# Editing a minibinder against a Microbulbifer tail protein

A phenylalanine on a helix of the target, a tail protein from Microbulbifer, lay at the heart of the binding site, with leucines nearby and arginines in the flanking loops. Every structure and binding outcome here was computed, and none was measured.

Target sequence: MSKLSGRDVDAMIGSYRVNFDEASISIEDGTGATKTRGIPDGFLPGDVAASGEIKLNTGQFNIILQAAKEAGSFRGLPTFDLVFNAESSDEKLNIEAFDCKLSVTDLLNATQGNERLMHTITFEVTGREFVKVNGVSYLRPEEIERLN

Starting binder, 74 residues: SDEALAELKEFIDVFDLFASLVEPDFKEDGNEKVLKIVKRYKKLIKSLKRNVKKVTLQEVVDEFLQFIAEVLAQ

The predicted pose of the binder on its target:
């Protein structure tokens, strides 16, 4: 799955509005296992995962830390929905990722010098609705029902 | 420059807050090694604040990355 990214992306984390310079998402779909003739494989909804990155300046990262302070810890941060427009060579795609969870164990990557100091944080998509592309669910309705 | 100093101060404050927010996550897990790391870096951060005009942004960024690496190694 190609990486899908957007720029200047707003999100609400708890009560805080945060602006990301860039947000990106990658979908890992292990359901592409080759069907062997005569042996249908079992695709489980847990074989599909989406993760991504947010890239933001120090000021916006500090807003995330204030949200974490309110939540009592970084791990206590509420999930958030991520909505952005990704561009491809032929079309614009609206991406919705539901209940994204930031990870405290991921590295922050920082650059200094003549460039603005930027922070990169990874997230996992944890929502049962998972991801929508142009308003269409990536998961089929049957797959979503099995998660329940 | 004044802008560079302001960026440095802001980053030291971010480092300070991040270190403080890591502690509860690992105290709940009972990870004493991480808690000792956090305590040591909180002392370093106090020194960085006192000596903000004597350190570079890169030096502070390197310490922050080292902090993260030490926490993740546990």
């Amino acid at each position: 799955m190609s990486k899908l990214s957007g720029r200047d992306v707003d999100a609400m984390i708890g009560s805080y509005r945060v602006n990301f310079d860039e947000a990106s998402i990658s979908i890992e779909d292990g359901t592409g296992a080759t069907k062997t003739r005569g042996i249908p494989d079992g695709f489980l909804p847990g074989d599909v995962a989406a993760s991504g990155e947010i890239k933001l300046n120090t000021g916006q990262f500090n807003i995330i830390l204030q949200a974490a302070k309110e939540a009592g810890s970084f791990r206590g941060l509420p999930t958030f929905d991520l909505v952005f427009n990704a561009e491809s060579s032929d079309e614009k795609l609206n991406i919705e990722a539901f209940d994204c969870k930031l990870s405290v164990t991921d590295l922050l990557n920082a650059t200094q010098g003549n460039e603005r100091l930027m922070h990169t944080i990874t997230f996992e998509v944890t929502g049962r609705e998972f991801v929508k592309v142009n308003g269409v669910s990536y998961l089929r309705p049957e797959e979503i029902e099995r998660l329940n | 420059s004044d802008e560079a100093l302001a960026e440095l101060k802001e980053f030291i404050d971010v480092f300070d807050l991040f270190a403080s927010l890591v502690e509860p996550d690992f105290k709940e897990d009972g990870n004493e090694k991480v808690l000792k790391i956090v305590k040591r870096y909180k002392k370093l951060i106090k020194s960085l604040k006192r000596n903000v005009k004597k350190v570079t942004l890169q030096e502070v960024v390197d310490e922050f990355l080292q902090f993260i690496a030490e926490v993740l190694a546990q």

In the starting model, binder helix 1 laid V14, L17, F18 and L21 along the target helix bearing F61 and L65, while its D25 and D29 engaged target R75. Binder helix 3 met target T105, L107 and L108. Each mutant was made from, and compared with, the best binder so far, called the working design. All edits were to the binder.

## The helix 1 face

The predicted interaction of the L17N, D25Q mutant lost much strength against the working design. Binder L17 had covered target L65, and D25 had hydrogen-bonded to target S73 and the R75 backbone. The mutant could not be placed reliably, perhaps through loss of the nonpolar cover, the charge or both.

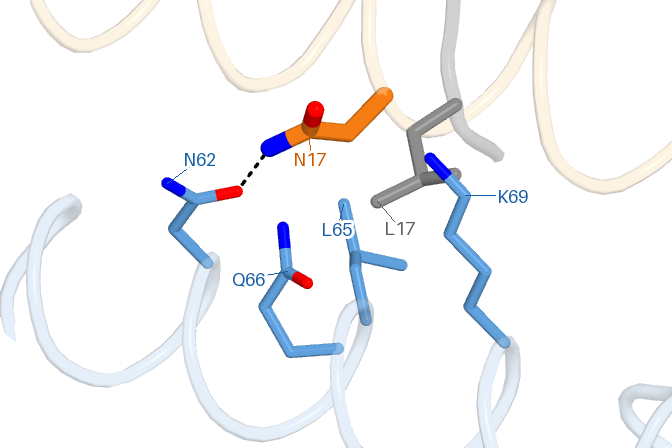
Binder edit L17N, with the old side chain gray, the new one orange, and target N62, L65, Q66 and K69 blue. Throughout, dashed lines are the polar contacts of just the one model drawn; the text follows the consensus of the predictions, so the two can differ.

The computed binding verdict on V14R with D29A was much worse. Binder V14 had nestled against target T58, F61 and N62, and D29 had formed a salt bridge with target R75. No dependable pose emerged. Arginine plausibly fitted the valine's niche poorly, and alanine could not pair with a charge.

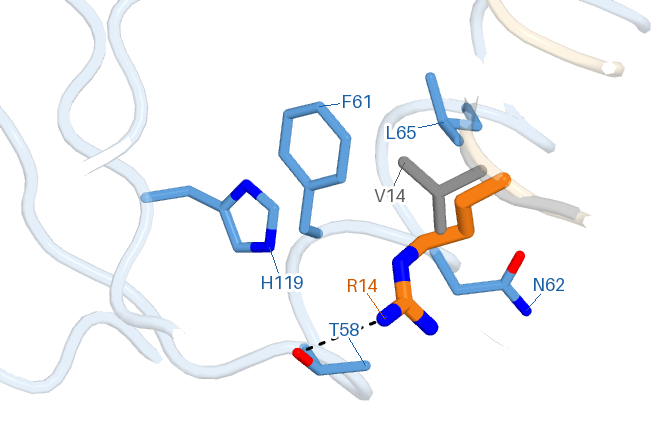
Binder edit V14R beside target T58, F61, N62, L65 and H119.

E10K, V61I and F64M left a weaker predicted binder. Binder E10 had rested on target T58, V61 had grazed target A110 and L117, and F64 had leaned on target L108. With the mutant's placement uncertain, contacts could not explain the decline.

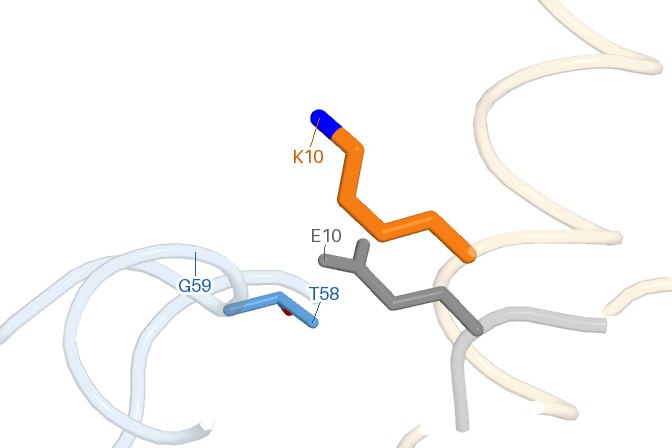
Binder edit E10K beside target T58 and G59.

With E7N and L21F, the modelled interaction lost a great deal of strength. Binder E7 had only brushed target L117, whereas L21 had sat among target L65, A68 and K69. A rigid ring may have been too bulky there, though no trustworthy pose was available to show it.

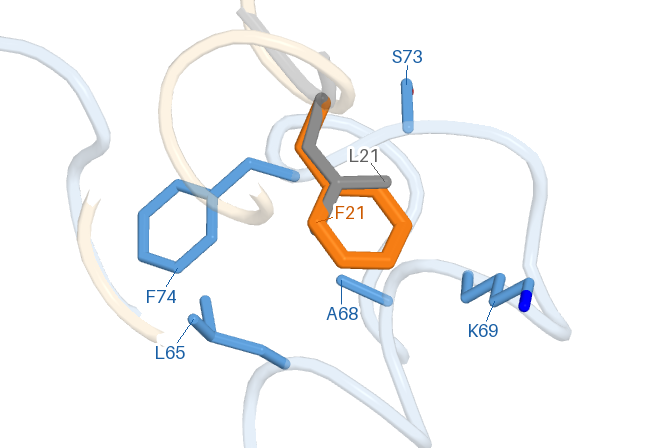
Binder edit L21F, laid onto the earlier design's pose, with target L65, A68, K69 and F74.

For L17F, D25Y and I68V, predicted binding worsened sharply. Large rings replaced the leucine on target L65 and the aspartate at target S73 and R75, while the side chain on target L107 shrank. The complex was left unresolved, so crowding along helix 1 remained a guess. The starting binder was still the working design.

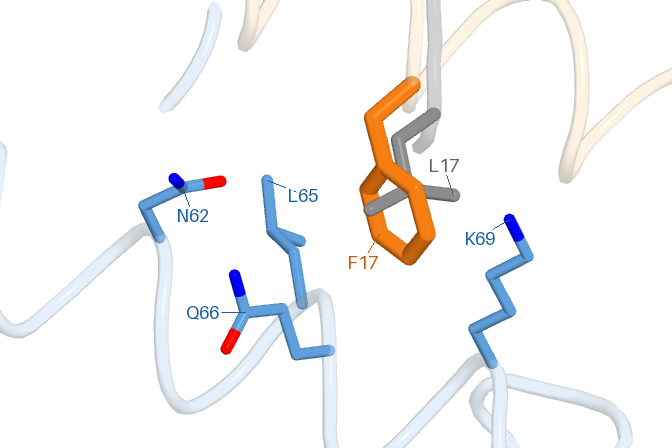
Binder edit L17F beside target N62, L65, Q66 and K69.

## Helix 3 and the edges of the helix 1 face

F64Y and L72K, both on helix 3, left a far stronger predicted binder. Where F64 had lain on target L108, Y64 lay against target A110 and H119, a partly polar surface that may suit tyrosine. Binder position 72 exchanged its packing on target T105 for a light touch on L107 and N109. On helix 1, E28 gained a salt bridge with target R75, suggesting a wider adjustment. Both edits entered the working design, their separate contributions unknown.

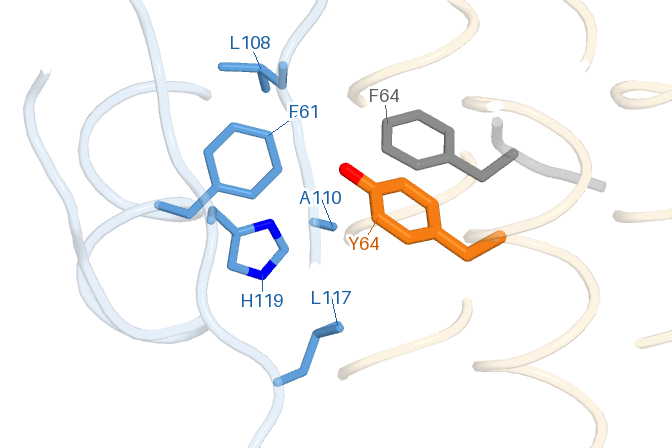
Binder edit F64Y among target F61, L108, A110, L117 and H119.

The modelled interaction of the E10F, F11Y, P24I mutant gained strength over the working design. Binder E10 had by then no lasting contact, but F10 covered target T58, G59 and N62. Binder Y11 kept the old ring's packing on target T58 and L117 and added hydrogen bonds to T58 and the L117 backbone. Binder I24 settled on target S73, which proline had only skimmed.

Elsewhere, binder E7 gained a salt bridge with target R116, and binder L21 and D25 gained packing on target F74. Binder L21 lost target K69 and a backbone hydrogen bond to F74, and binder V22 left target V104. Wider coverage, the tyrosine hydroxyl and removal of a helix-straining proline could each have helped. All three edits were carried forward.

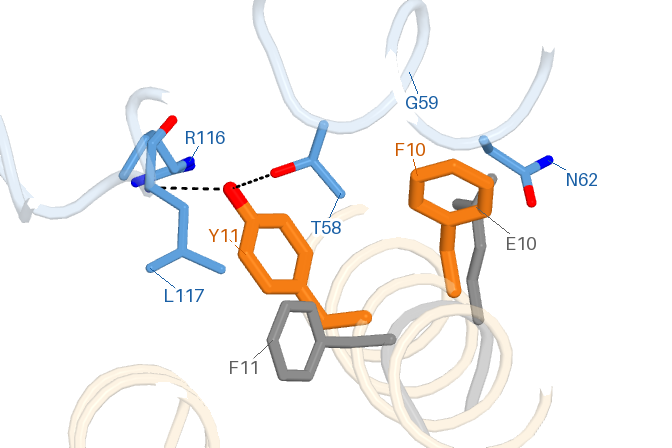
Binder edits F11Y and E10F with target T58, G59, N62, R116 and L117.

## The hydrophobic centre and its flanks

The computed verdict on V14A, F18Y and V61W was much poorer binding. Binder A14 scarcely reached the target helix that valine had fitted. Binder Y18 kept most of the old ring's neighbours but lost target L107, and its hydroxyl was probably ill suited to that nonpolar pocket. Although binder W61 extended to target E115 and R116, the binder's E7 salt bridge and Y11 hydrogen bonds disappeared.

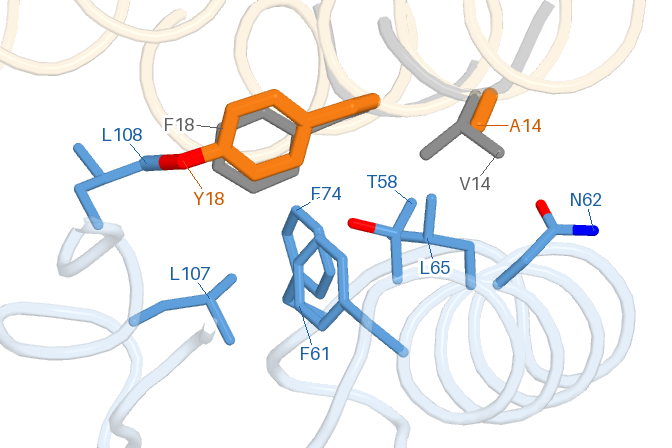
Binder edits F18Y and V14A with target T58, F61, L65, F74 and L107.

V14I, E28D and L65P left a much weaker predicted binder. Binder I14 lost target F61, and the shorter D28 no longer held target R75, though binder D25 took up a salt bridge there. Binder L65 had covered target A110, T111 and L117, while proline merely grazed A110 and may have distorted helix 3. The hydrogen bonds of binder Y11 also went.

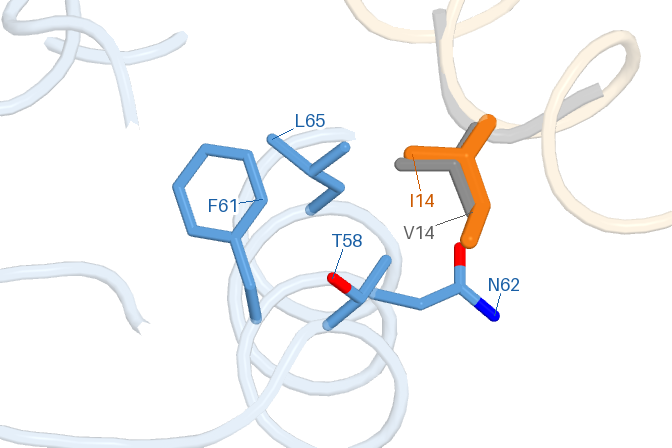
Binder edit V14I beside target T58, F61, N62 and L65.

The predicted interaction of the E7D, E28P mutant kept about the strength of the working design. Binder D7 preserved the salt bridge to target R116, while P28 gave up the one to target R75. New contacts from binder D25 to target S73 and R75 may have offset this and some lost central packing. The edits were not carried forward.

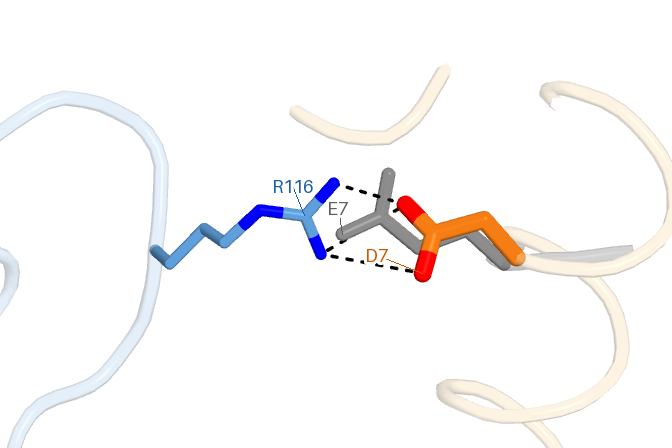
Binder edit E7D beside target R116.

For E7L, I24M and Y64E, computed binding worsened. Binder L7 lost the pairing with target R116, and M24 slipped off target S73. Binder E64 kept target L117 but not H119, probably a poor substitute for a broad ring. Binder Y11 also lost its hydrogen bonds and its packing on target L117.

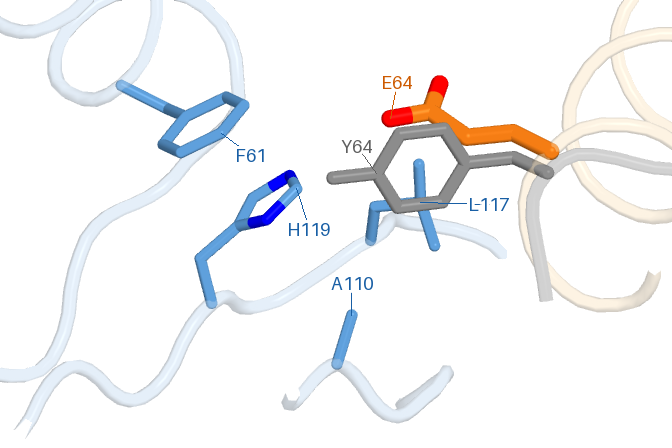
Binder edit Y64E among target F61, A110, L117 and H119.

Y11K and L21A left the binder far weaker in prediction. Binder Y11 had combined packing and hydrogen bonding at target T58 and L117, and L21 had covered target L65, A68 and F74. No convincing arrangement was found, plausibly because a flexible lysine and a small alanine could not fill those places.

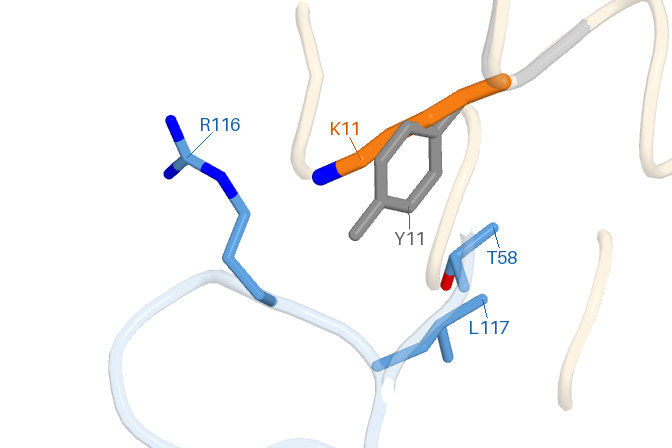
Binder edit Y11K, laid onto the earlier design's pose, with target T58, R116 and L117.

With L17F, L21R and Y64F, the modelled interaction lost much of its strength. Binder L17 had lain on target L65 and K69, and Y64 on target L117 and H119. The new contacts could not be established. A charge at binder position 21, facing target L65, A68 and F74, seemed a likely liability, but L17F had also appeared in an earlier large decline.

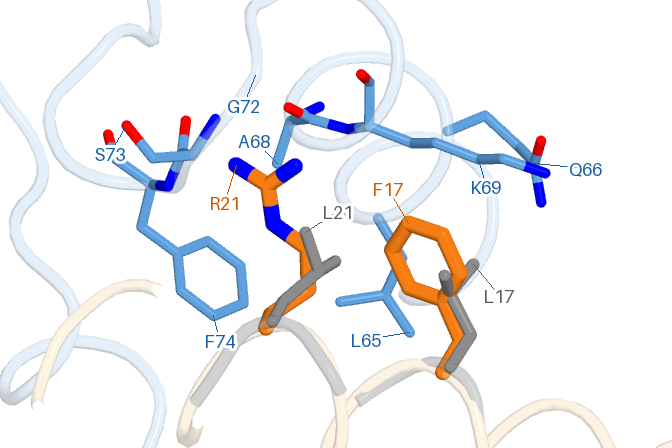
Binder edits L21R and L17F, laid onto the earlier design's pose, with target L65, A68, K69 and F74.

## Contacts along helices 1 and 3

The predicted binding verdict on D25G, L57I and I68N was far worse. Binder D25 had hydrogen-bonded to the backbone of target F74 and R75, L57 had met target R116, and I68 had spanned target L108 to A110. The mutant's position was uncertain. Glycine may have loosened helix 1 as well as removing the carboxylate, and asparagine offered less nonpolar surface.

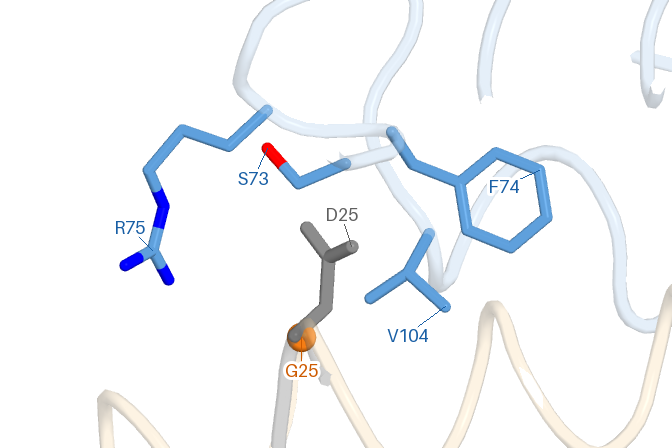
Binder edit D25G, laid onto the earlier design's pose, with target S73, F74, R75 and V104.

V14Y and K72L left a binder expected to be much weaker. Binder Y14 kept valine's partners, reached target L65 and hydrogen-bonded to target H119. Yet binder F10 lost target G59 and N62, and binder E7 lost its salt bridge, suggesting that the ring displaced its neighbours. Binder L72 still touched target L108 but lacked the hydrogen bonds that K72 made in the working design, to target N109 and the L108 backbone.

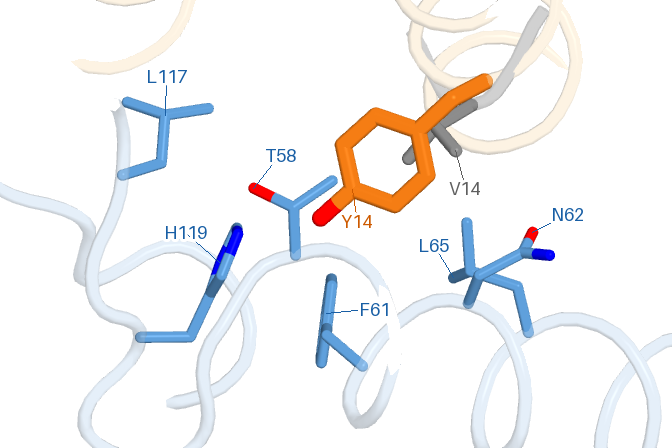
Binder edit V14Y among target T58, F61, N62, L65 and H119.

The computed interaction of the L21M, D62Y, K72A mutant lost strength against the working design. Binder M21 traded target L65 for K69 and S73, and A72 gave up lysine's hydrogen bonds, either of which could have mattered. Binder position 62 made little contact before or after. Binder V14 also came away from target F61.

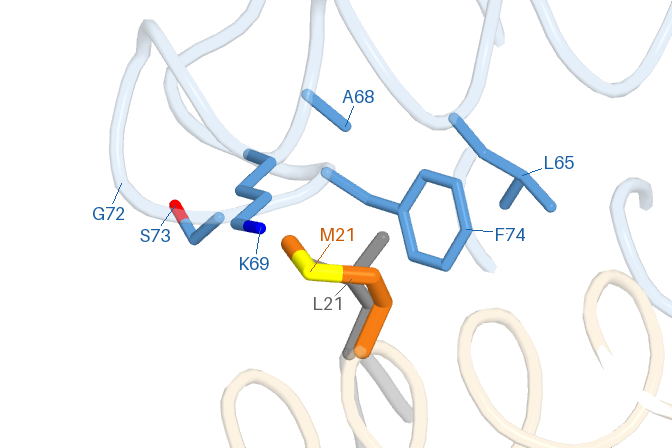
Binder edit L21M beside target L65, A68, K69, S73 and F74.

For Y11M with Y64D, modelled binding worsened. Binder M11 retained only packing on target T58, while D64 lost target H119 and hardly reached L117. The binder's E7 salt bridge went too. Removing both rings probably left target L117 poorly covered.

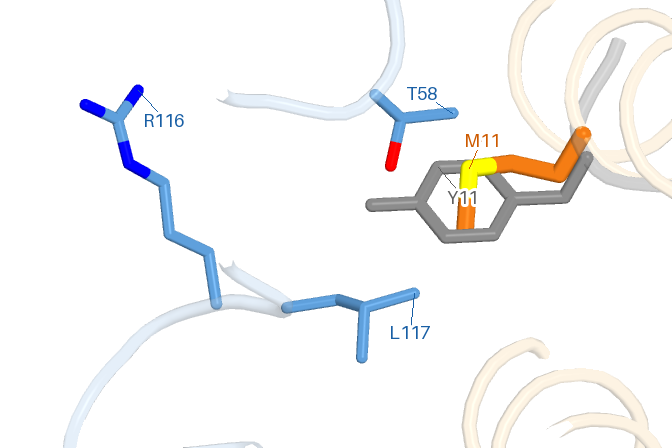
Binder edit Y11M beside target T58, R116 and L117.

F10Y, F18S and V61A left a far weaker predicted binder. Binder Y10 gained a hydrogen bond to target N62 but lost T58, and binder A61 lost target Q112. Binder S18 only skimmed the pocket of target F61, L65, F74, L107 and L108 that phenylalanine had filled. That vacancy was a plausible cause, though it was not tested alone.

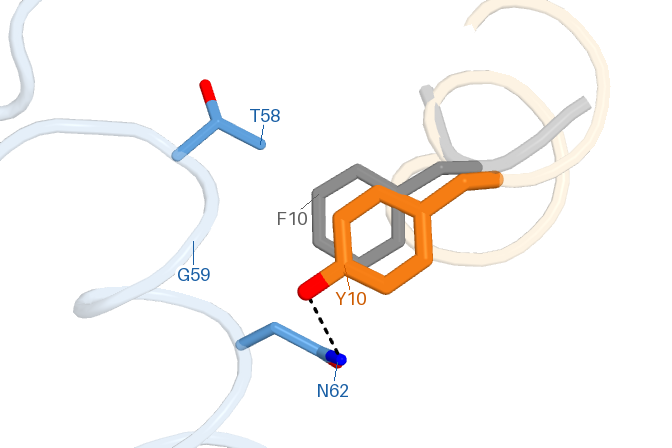
Binder edit F10Y beside target T58, G59 and N62.

With L65K and I68T, the predicted interaction lost strength. Binder K65 hydrogen-bonded to target Q112 but released A110 and T111, while binder T68 kept target L108 and released N109 and A110. The hydrogen bonds of binder Y11 were also lost. The new polar contact apparently did not repay these losses.

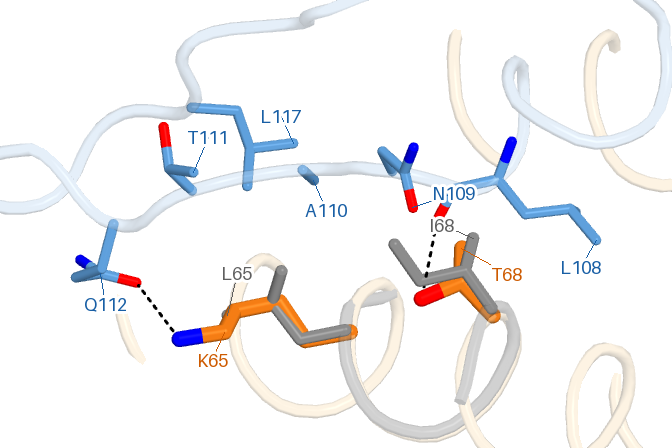
Binder edits L65K and I68T with target L108, N109, A110, T111, Q112 and L117.

## The whole interface

The best design carried E10F, F11Y, P24I, F64Y and L72K. It was predicted to bind far better than the start, with a confidently modelled interface.

Final sequence: SDEALAELKFYIDVFDLFASLVEIDFKEDGNEKVLKIVKRYKKLIKSLKRNVKKVTLQEVVDEYLQFIAEVKAQ

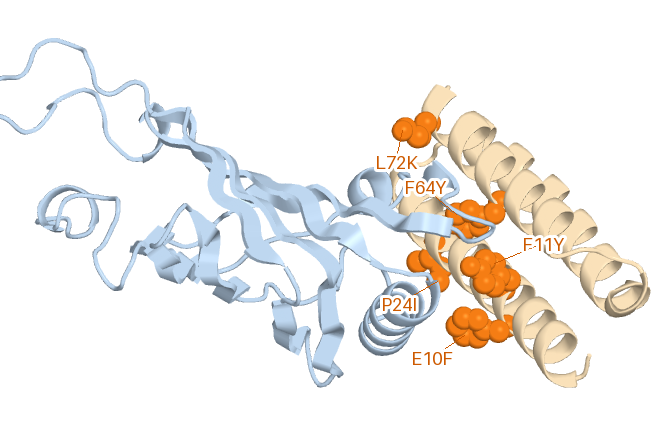
The final complex, with the target pale blue, the binder pale orange and side chains that differ from the start as orange spheres.

Because edits always came in groups, the preferences at single positions were inferences. The predictions favored a closely fitted nonpolar stripe on binder helix 1, with a compact valine at 14, phenylalanine at 18 and leucines at 17 and 21, covering target F61, L65 and F74. Beside it they favored an aromatic ring at binder position 10 and a hydrogen-bonding tyrosine at 11. On helix 3 they favored tyrosine at 64, aliphatic side chains at 61, 65 and 68, and a hydrogen-bond donor such as lysine at 72.

At the flanks, the favored binder placed an acid at 7 against target R116, isoleucine at 24 against target S73, and aspartates at 25 and 29 by the target's R75 loop. The acid at binder position 28 appeared more dispensable. The predictions disfavored mutants that enlarged, shrank or charged the central stripe, replaced the tyrosines, or put proline or polar residues at binder position 65 or polar residues at 68, even when new contacts formed.